# Minibinder mutations at the strand and loop surface of dynein light chain

The binder covered a surface of dynein light chain made up of β-strands, neighbouring loops and part of a helix. The starting design, an 83-residue minibinder, met it with its own strands and loops. All structures and effects described here were computed and evaluated at the interface, and none was measured.

Target sequence: MCDRKAVIKNADMLDEMQQDSVECATQALEKYNIEKDIAAHIKKQFDKKYNPTWHCIVGRNFGSYVTHETKHFIYFYLGQVAILLFKSD

Starting binder sequence: MKVEVDKKERNILLEKDGRVLLVNYDEDGIVHNWILMTEKGRPLEAEQFDSEELRRRQEGLSKEERIKVAVEMMKGVFEELLQ

Modelled complex:
Amino acid sequence: MCDRKAVIKNADMLDEMQQDSVECATQALEKYNIEKDIAAHIKKQFDKKYNPTWHCIVGRNFGSYVTHETKHFIYFYLGQVAILLFKSD
Amino acid sequence: MKVEVDKKERNILLEKDGRVLLVNYDEDGIVHNWILMTEKGRPLEAEQFDSEELRRRQEGLSKEERIKVAVEMMKGVFEELLQ
């Protein structure tokens, strides 16, 4: 039984992009076990669909230091995994 | 450069020239990622490390040694990012 519950903590992103972020992360977590591969998958999909340059971090407990002032930004949990995805200028 | 290690939250915080580099490590002292941000916390850049490769390279080091190495390594990375 899957315990991956999506909880969006902060977002400055269109609703469709937020849904894509969660879905893309879900697929990445099903396919990869290593944080680097998970983050790379999400970044590559977003660079392709929404143009470069996206950054993705996968891990734990880093959202308390990051604010929501970046355009094209989402910070969410999928289960116990924290995901930060944002577009740089 | 100001350097703070928070062993409870498992991060290293570097500050210089109006920028902050947040470095996250795991319970074994292995660095997983860093986030470059403004002093207000707006993310600018980030990098996800291959933590499993780093774990293999640092297998013989204690947690304390890994954190000390991480501080010195991240100081170098931060200086390059500030250029």

All mutations were in the binder, and the target's residues are labelled as such. Each mutant was built on the best design so far and compared with it.

## The central strands and adjoining loop

The first mutant combined I35L and P43A. Strand residue I35 had rested against target F62 and L84, and loop residue P43 against target V66, F73 and F86. The modelled interaction got much stronger, and both mutations were carried forward. L35 now lay against target L84 and F86, while A43 kept target V66 and F86. The backbone at A43 and G41 gained hydrogen bonds to target T70, and an unfavourable approach between binder R10 and target R60 disappeared. Removing the proline ring may have let the loop settle closer, although either mutation could have driven the gain.

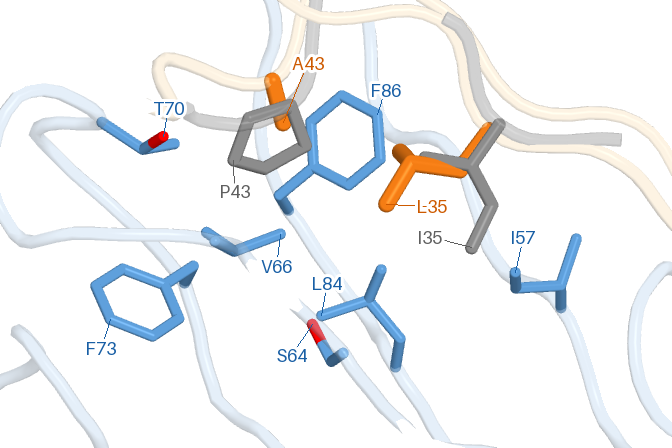
I35L and P43A near target V66, T70, L84 and F86, with old side chains in gray, new ones in orange and target residues in blue. The close-ups each come from a single predicted structure, whose polar contacts are dashed; the text follows the consensus of the predictions, so the two can differ.

N24T, R42K and E45L followed. N24 had touched target F62 and E45 target H55, while R42 lay against target E69 and formed a salt bridge with target D89. This mutant was a much poorer predicted binder and could not be placed reliably on the target. Lysine retained the charge but perhaps lacked arginine's reach, and leucine removed a polar partner for the histidine.

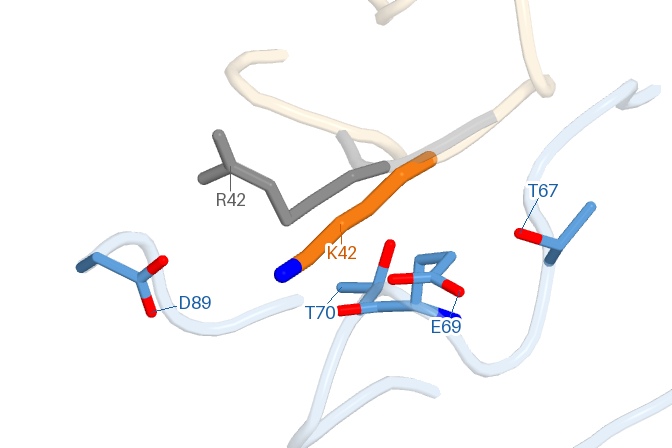
R42K near target E69 and D89, overlaid on the earlier design's pose.

N33A and E45D shortened strand residues that had contacted target I57 and H55, respectively. The modelled interaction got weaker. A33 touched target I57 and F62, and D45 hydrogen-bonded to target H55, but binder H32 lost its hydrogen bond to target E35. That loss may have outweighed the new contacts.

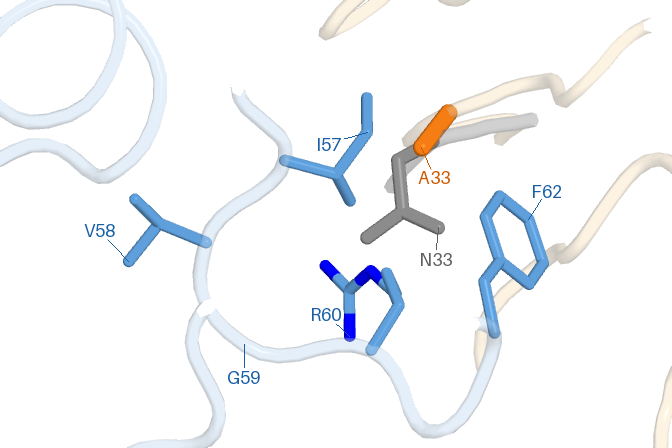
N33A near target I57, R60 and F62.

L35M was paired with Q48R. L35 had sat against target L84 and F86. Strand residue Q48 had hydrogen-bonded to target E35 and the backbone of target V58, while also lying against target K36. The result was a far poorer predicted binder, with no dependable placement. Arginine probably brought too much length and an unwelcome charge beside the lysine, and flexible methionine may have fitted less snugly than leucine.

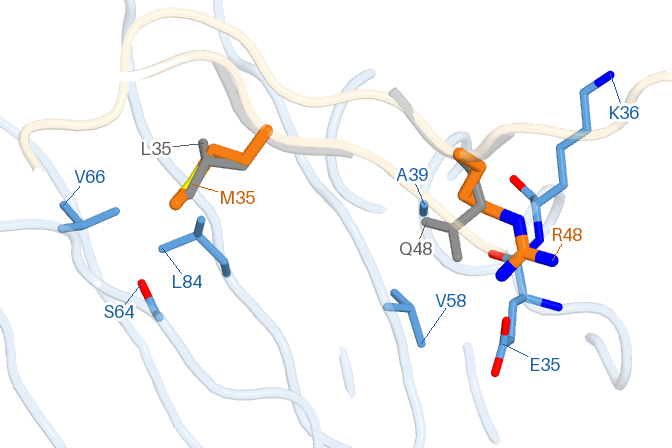
L35M and Q48R near target E35, K36, V58 and L84, overlaid on the earlier design's pose.

N33V and G41N altered a contact with target I57 and a loop glycine whose backbone had bonded to target T67 and T70. The modelled interaction got much weaker, and the binder's position became uncertain. Glycine permits backbone angles that other residues adopt less readily, so asparagine may have distorted the loop, though valine could also have contributed.

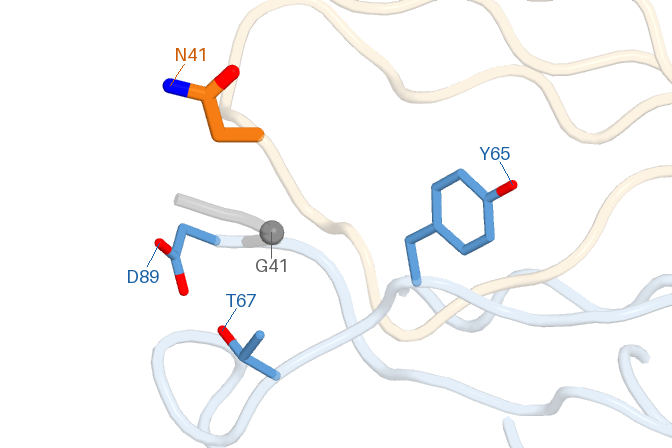
G41N near target Y65, T67 and D89, overlaid on the earlier design's pose.

## The strand facing the target helix

E47D and Q48N each removed one methylene group. E47 had only grazed target I57, whereas Q48 had linked target E35 to the backbone of target V58. The mutant was a poorer predicted binder. D47 remained marginal, and N48 bonded to the backbone of target C56, giving up both original hydrogen bonds. The shorter amide apparently failed to span the site in this design.

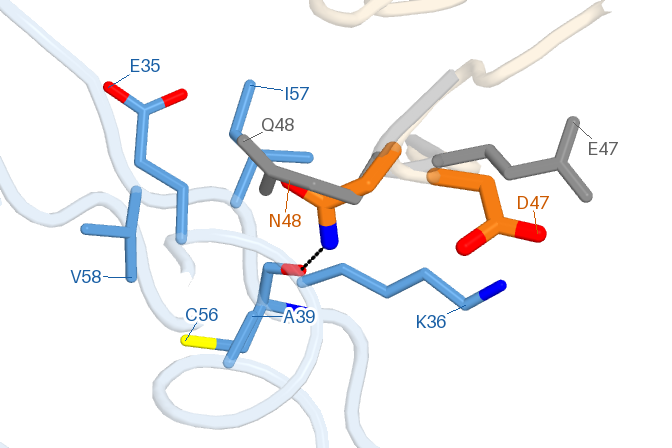
E47D and Q48N near target E35, K36, C56 and V58.

L35Q and A46F changed two hydrophobic contacts: L35 with target L84 and F86, and A46 with target I57 and F86. The modelled interaction got far weaker, and no reliable complex emerged. Glutamine would have put a polar group on a nonpolar patch, and phenylalanine may have been too large for the alanine's space.

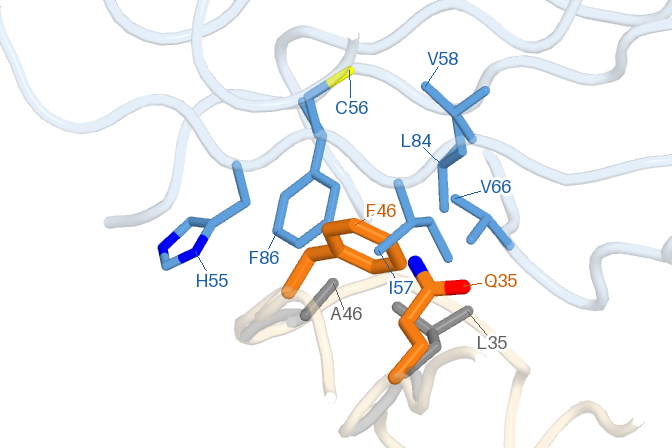
L35Q and A46F near target I57, L84 and F86, overlaid on the earlier design's pose.

Another mutant carried L13D, L35K and Q48Y. L13 had brushed target Y65, L35 had covered target L84 and F86, and Q48 had bonded to target E35 and V58. It was a much poorer predicted binder whose docking was uncertain. Charges replacing two leucines and a bulky ring replacing the amide were all plausible causes.

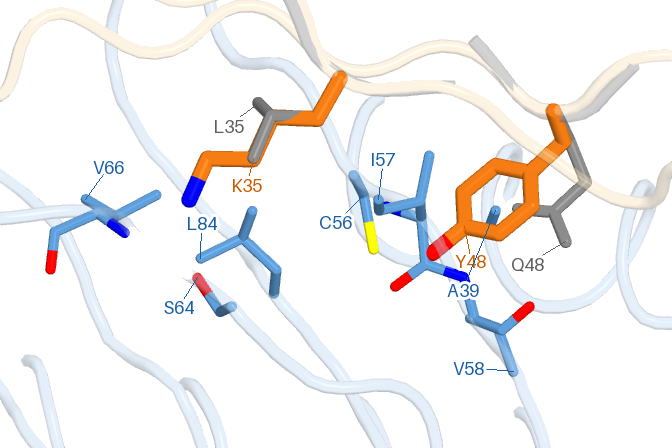
L35K and Q48Y near target A39, V58 and L84, overlaid on the earlier design's pose.

E45D was next combined with L54F and K68E. E45 had rested on target H55, while the two helix residues had made no steady contact with the target. The modelled interaction got stronger, and all three mutations were carried forward. D45 hydrogen-bonded to target H55, binder M37 gained target V66 and Q48 regained target A39, although A46 lost target I57. F54 and E68 still made no steady contact. The new hydrogen bond may have helped, but it had also appeared in the poorer mutant with N33A, so E45D could not take sole credit.

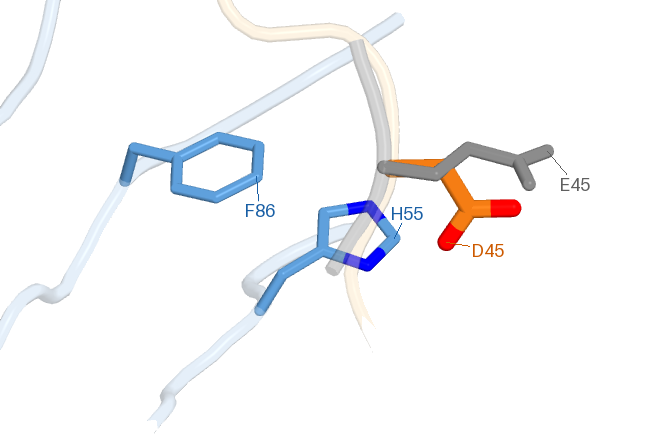
E45D near target H55 and F86.

## The binder loops and nearby strands

E9V and R42S replaced two loop residues. E9 had grazed target Y65, and R42 had contacted target E69 and paired with target D89. This was a far poorer predicted binder. V9 made no steady contact, and S42 hydrogen-bonded to target E69 without replacing the salt bridge. Binder M37 and A43 lost target V66, and G41 lost its bond to target T70, suggesting that arginine had helped hold the loop down.

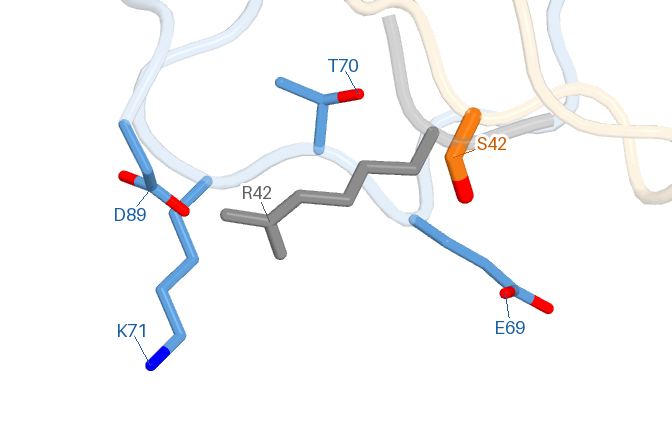
R42S near target E69, T70 and D89.

E9R, N24P and E47S involved a contact with target F62 (N24) and marginal ones with target Y65 (E9) and I57 (E47). The modelled interaction got much weaker, and the binder adopted a different pose. R9 lay against target Y77 but close to the like charge of target K9. P24 touched target N61, F62 and G63, and S47 had no steady partner. Charge repulsion and a proline within a strand were both likely liabilities.

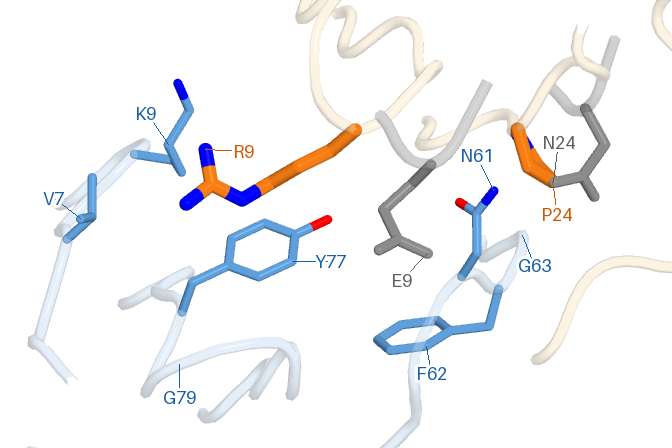
E9R and N24P near target K9, N61, F62 and Y77, with the earlier binder superimposed.

K40V, R42Q and D45N neutralized three charges. The K40 backbone had bonded to target T67, R42 had paired with target D89, and D45 had bonded to target H55. A poorer predicted binder resulted. V40 and N45 preserved their hydrogen bonds and Q42 still touched target E69, leaving the missing salt bridge as the most evident explanation.

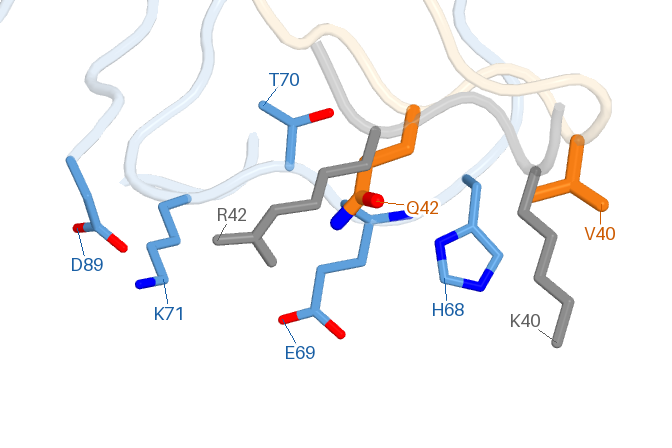
K40V and R42Q near target E69, T70 and D89.

R42Q was also combined with A43S and Q48P. These replaced the salt bridge to target D89, the methyl group against target V66 and F86, and the amide bonded to target E35 and V58. The modelled interaction got far weaker, leaving no trustworthy pose. Beyond the lost charge, serine made a hydrophobic contact polar, and proline could not supply glutamine's hydrogen bonds.

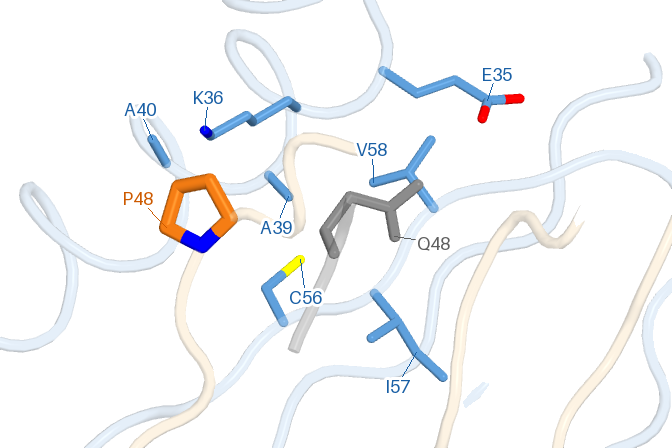
Q48P near target E35, K36 and V58, overlaid on the earlier design's pose.

G41E, A43R and Q48R introduced charges where G41 had bonded to target T67 and T70, A43 had touched target V66 and F86, and Q48 had reached target E35 and V58. The mutant was a much poorer predicted binder and lacked a reliable placement. The closely fitted loop probably had little room for long side chains, and arginine at 48 again risked repelling target K36.

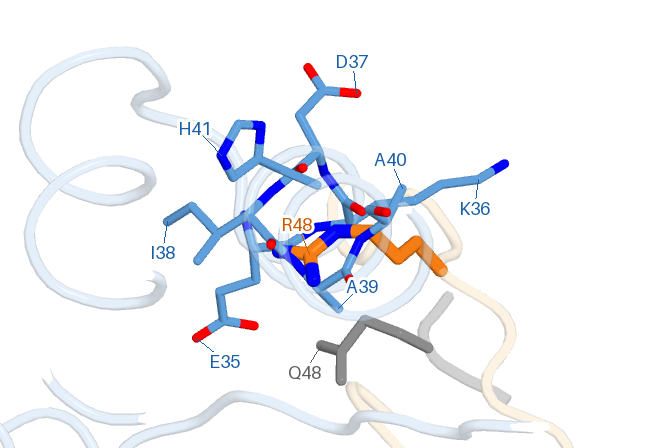
Q48R near target E35, K36 and A39, overlaid on the earlier design's pose.

## Contacts around target Y65 and F86

E9Y and N11I changed two neighbours of target Y65, which E9 had brushed and strand residue N11 had hydrogen-bonded. The modelled interaction got much weaker. Y9 only grazed target N61, and I11 lay against the tyrosine without a hydrogen bond. Binder M37 also lost target V66, and G41 its bond to target T70. Nonpolar contact seemed a poor substitute for the polar link at 11.

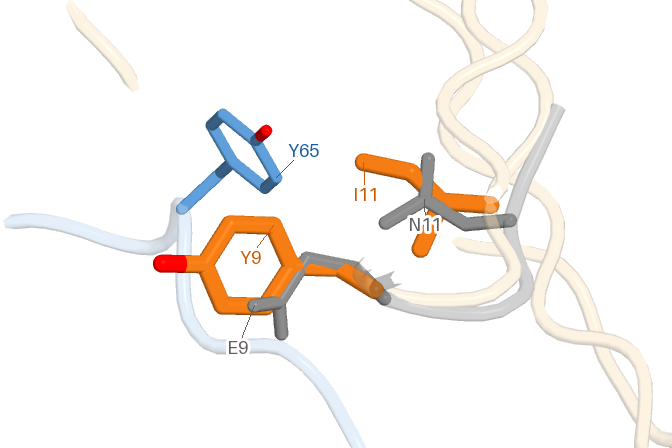
E9Y and N11I near target Y65.

A43R came with L44D and E47A. A43 had sat against target V66 and F86, L44 had lightly touched target H55, F86 and S88, and E47 had skimmed target I57. The outcome was a far poorer predicted binder, with no well-defined pose. Two new charges beside target F86, one of them bulky, probably suited that nonpolar surface badly.

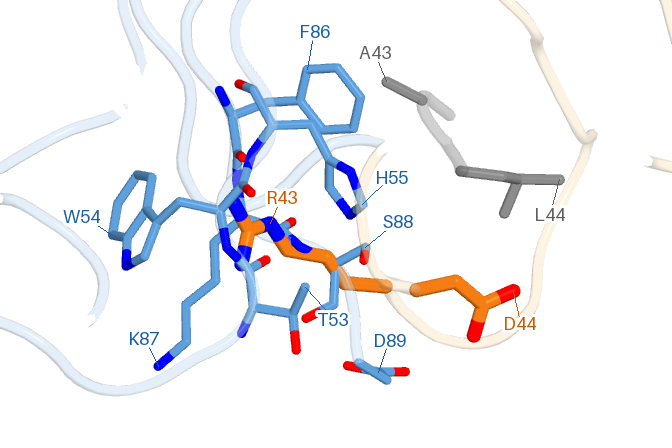
A43R and L44D near target H55, F86 and S88, overlaid on the earlier design's pose.

N11E and Q48N altered the residues that had hydrogen-bonded to target Y65 and to target E35 and V58, respectively. The modelled interaction stayed about the same, and the mutations were not retained. E11 kept the hydrogen bond and added close contact with the tyrosine. N48 kept the backbone bond to target V58, unlike in the mutant with E47D, but lost the bond to target E35. Gains at 11 may have offset that loss.

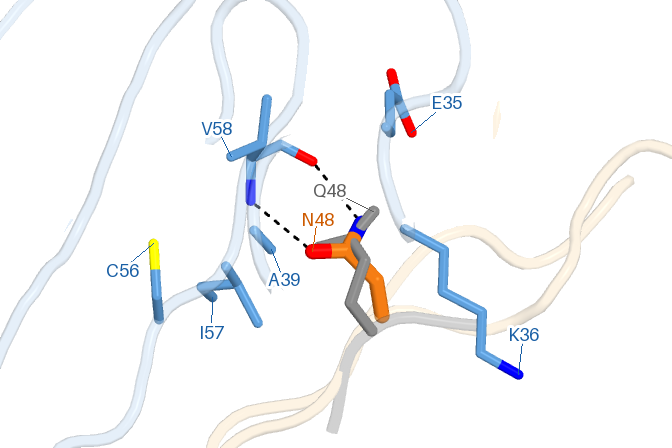
Q48N near target E35, K36, I57 and V58.

L35H and M37F placed rings in a strand where L35 had contacted target L84 and F86, and M37 target Y65 and V66. The modelled interaction got far weaker, and the binder could not be positioned with confidence. Histidine's polarity and the rigid bulk of both rings may have disturbed the hydrophobic fit.

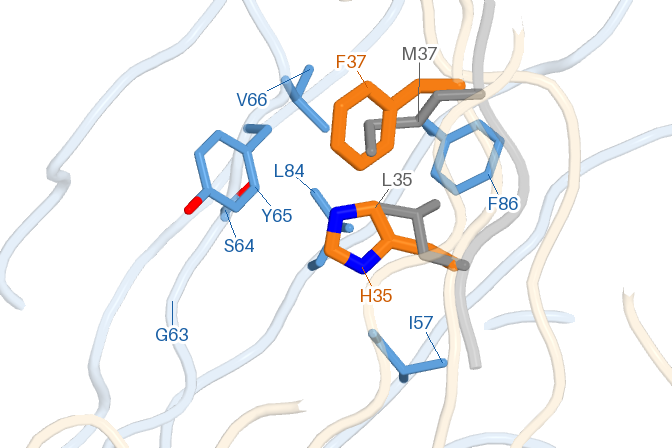
L35H and M37F near target Y65, V66, L84 and F86.

## The binder and its target surface

The best design overall carried I35L, P43A, E45D, L54F and K68E. It was a far better predicted binder than the starting design, and its interface was modelled with confidence.

Final binder sequence: MKVEVDKKERNILLEKDGRVLLVNYDEDGIVHNWLLMTEKGRALDAEQFDSEEFRRRQEGLSKEERIEVAVEMMKGVFEELLQ

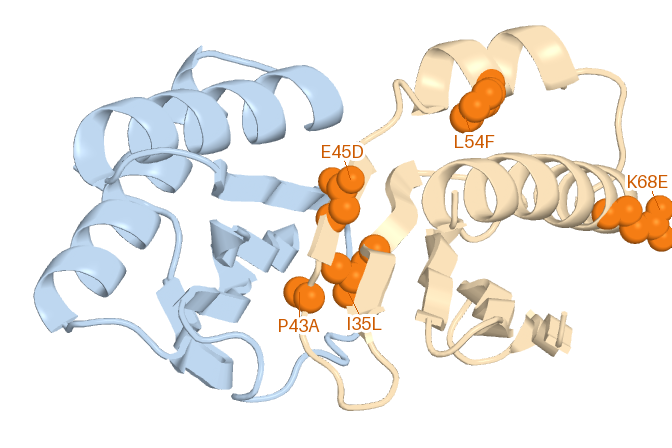
The final complex, with the target in pale blue, the binder in pale orange and side chains that differ from the start as orange spheres.

Because every mutant carried several mutations, preferences at single positions remained inferences. The predictions favored a hydrophobic centre, with binder L35 on target L84 and F86, M37 on target Y65 and V66, and small alanines at 43 and 46 against target F86. In the loop, they favored glycine at 41 for backbone bonds to target T67 and T70, and arginine at 42 for the salt bridge to target D89.

Around that centre, the predictions favored hydrogen-bonding side chains: asparagine or possibly glutamate at 11 for target Y65, histidine at 32 for target E35, aspartate at 45 for target H55, and glutamine at 48 for target E35 and V58. Asparagine at 48 was tolerated in one of two settings. The predictions argued against polar or charged residues at 35, bulk at 41, 43 or 46, replacement of R42, and arginine, tyrosine or proline at 48.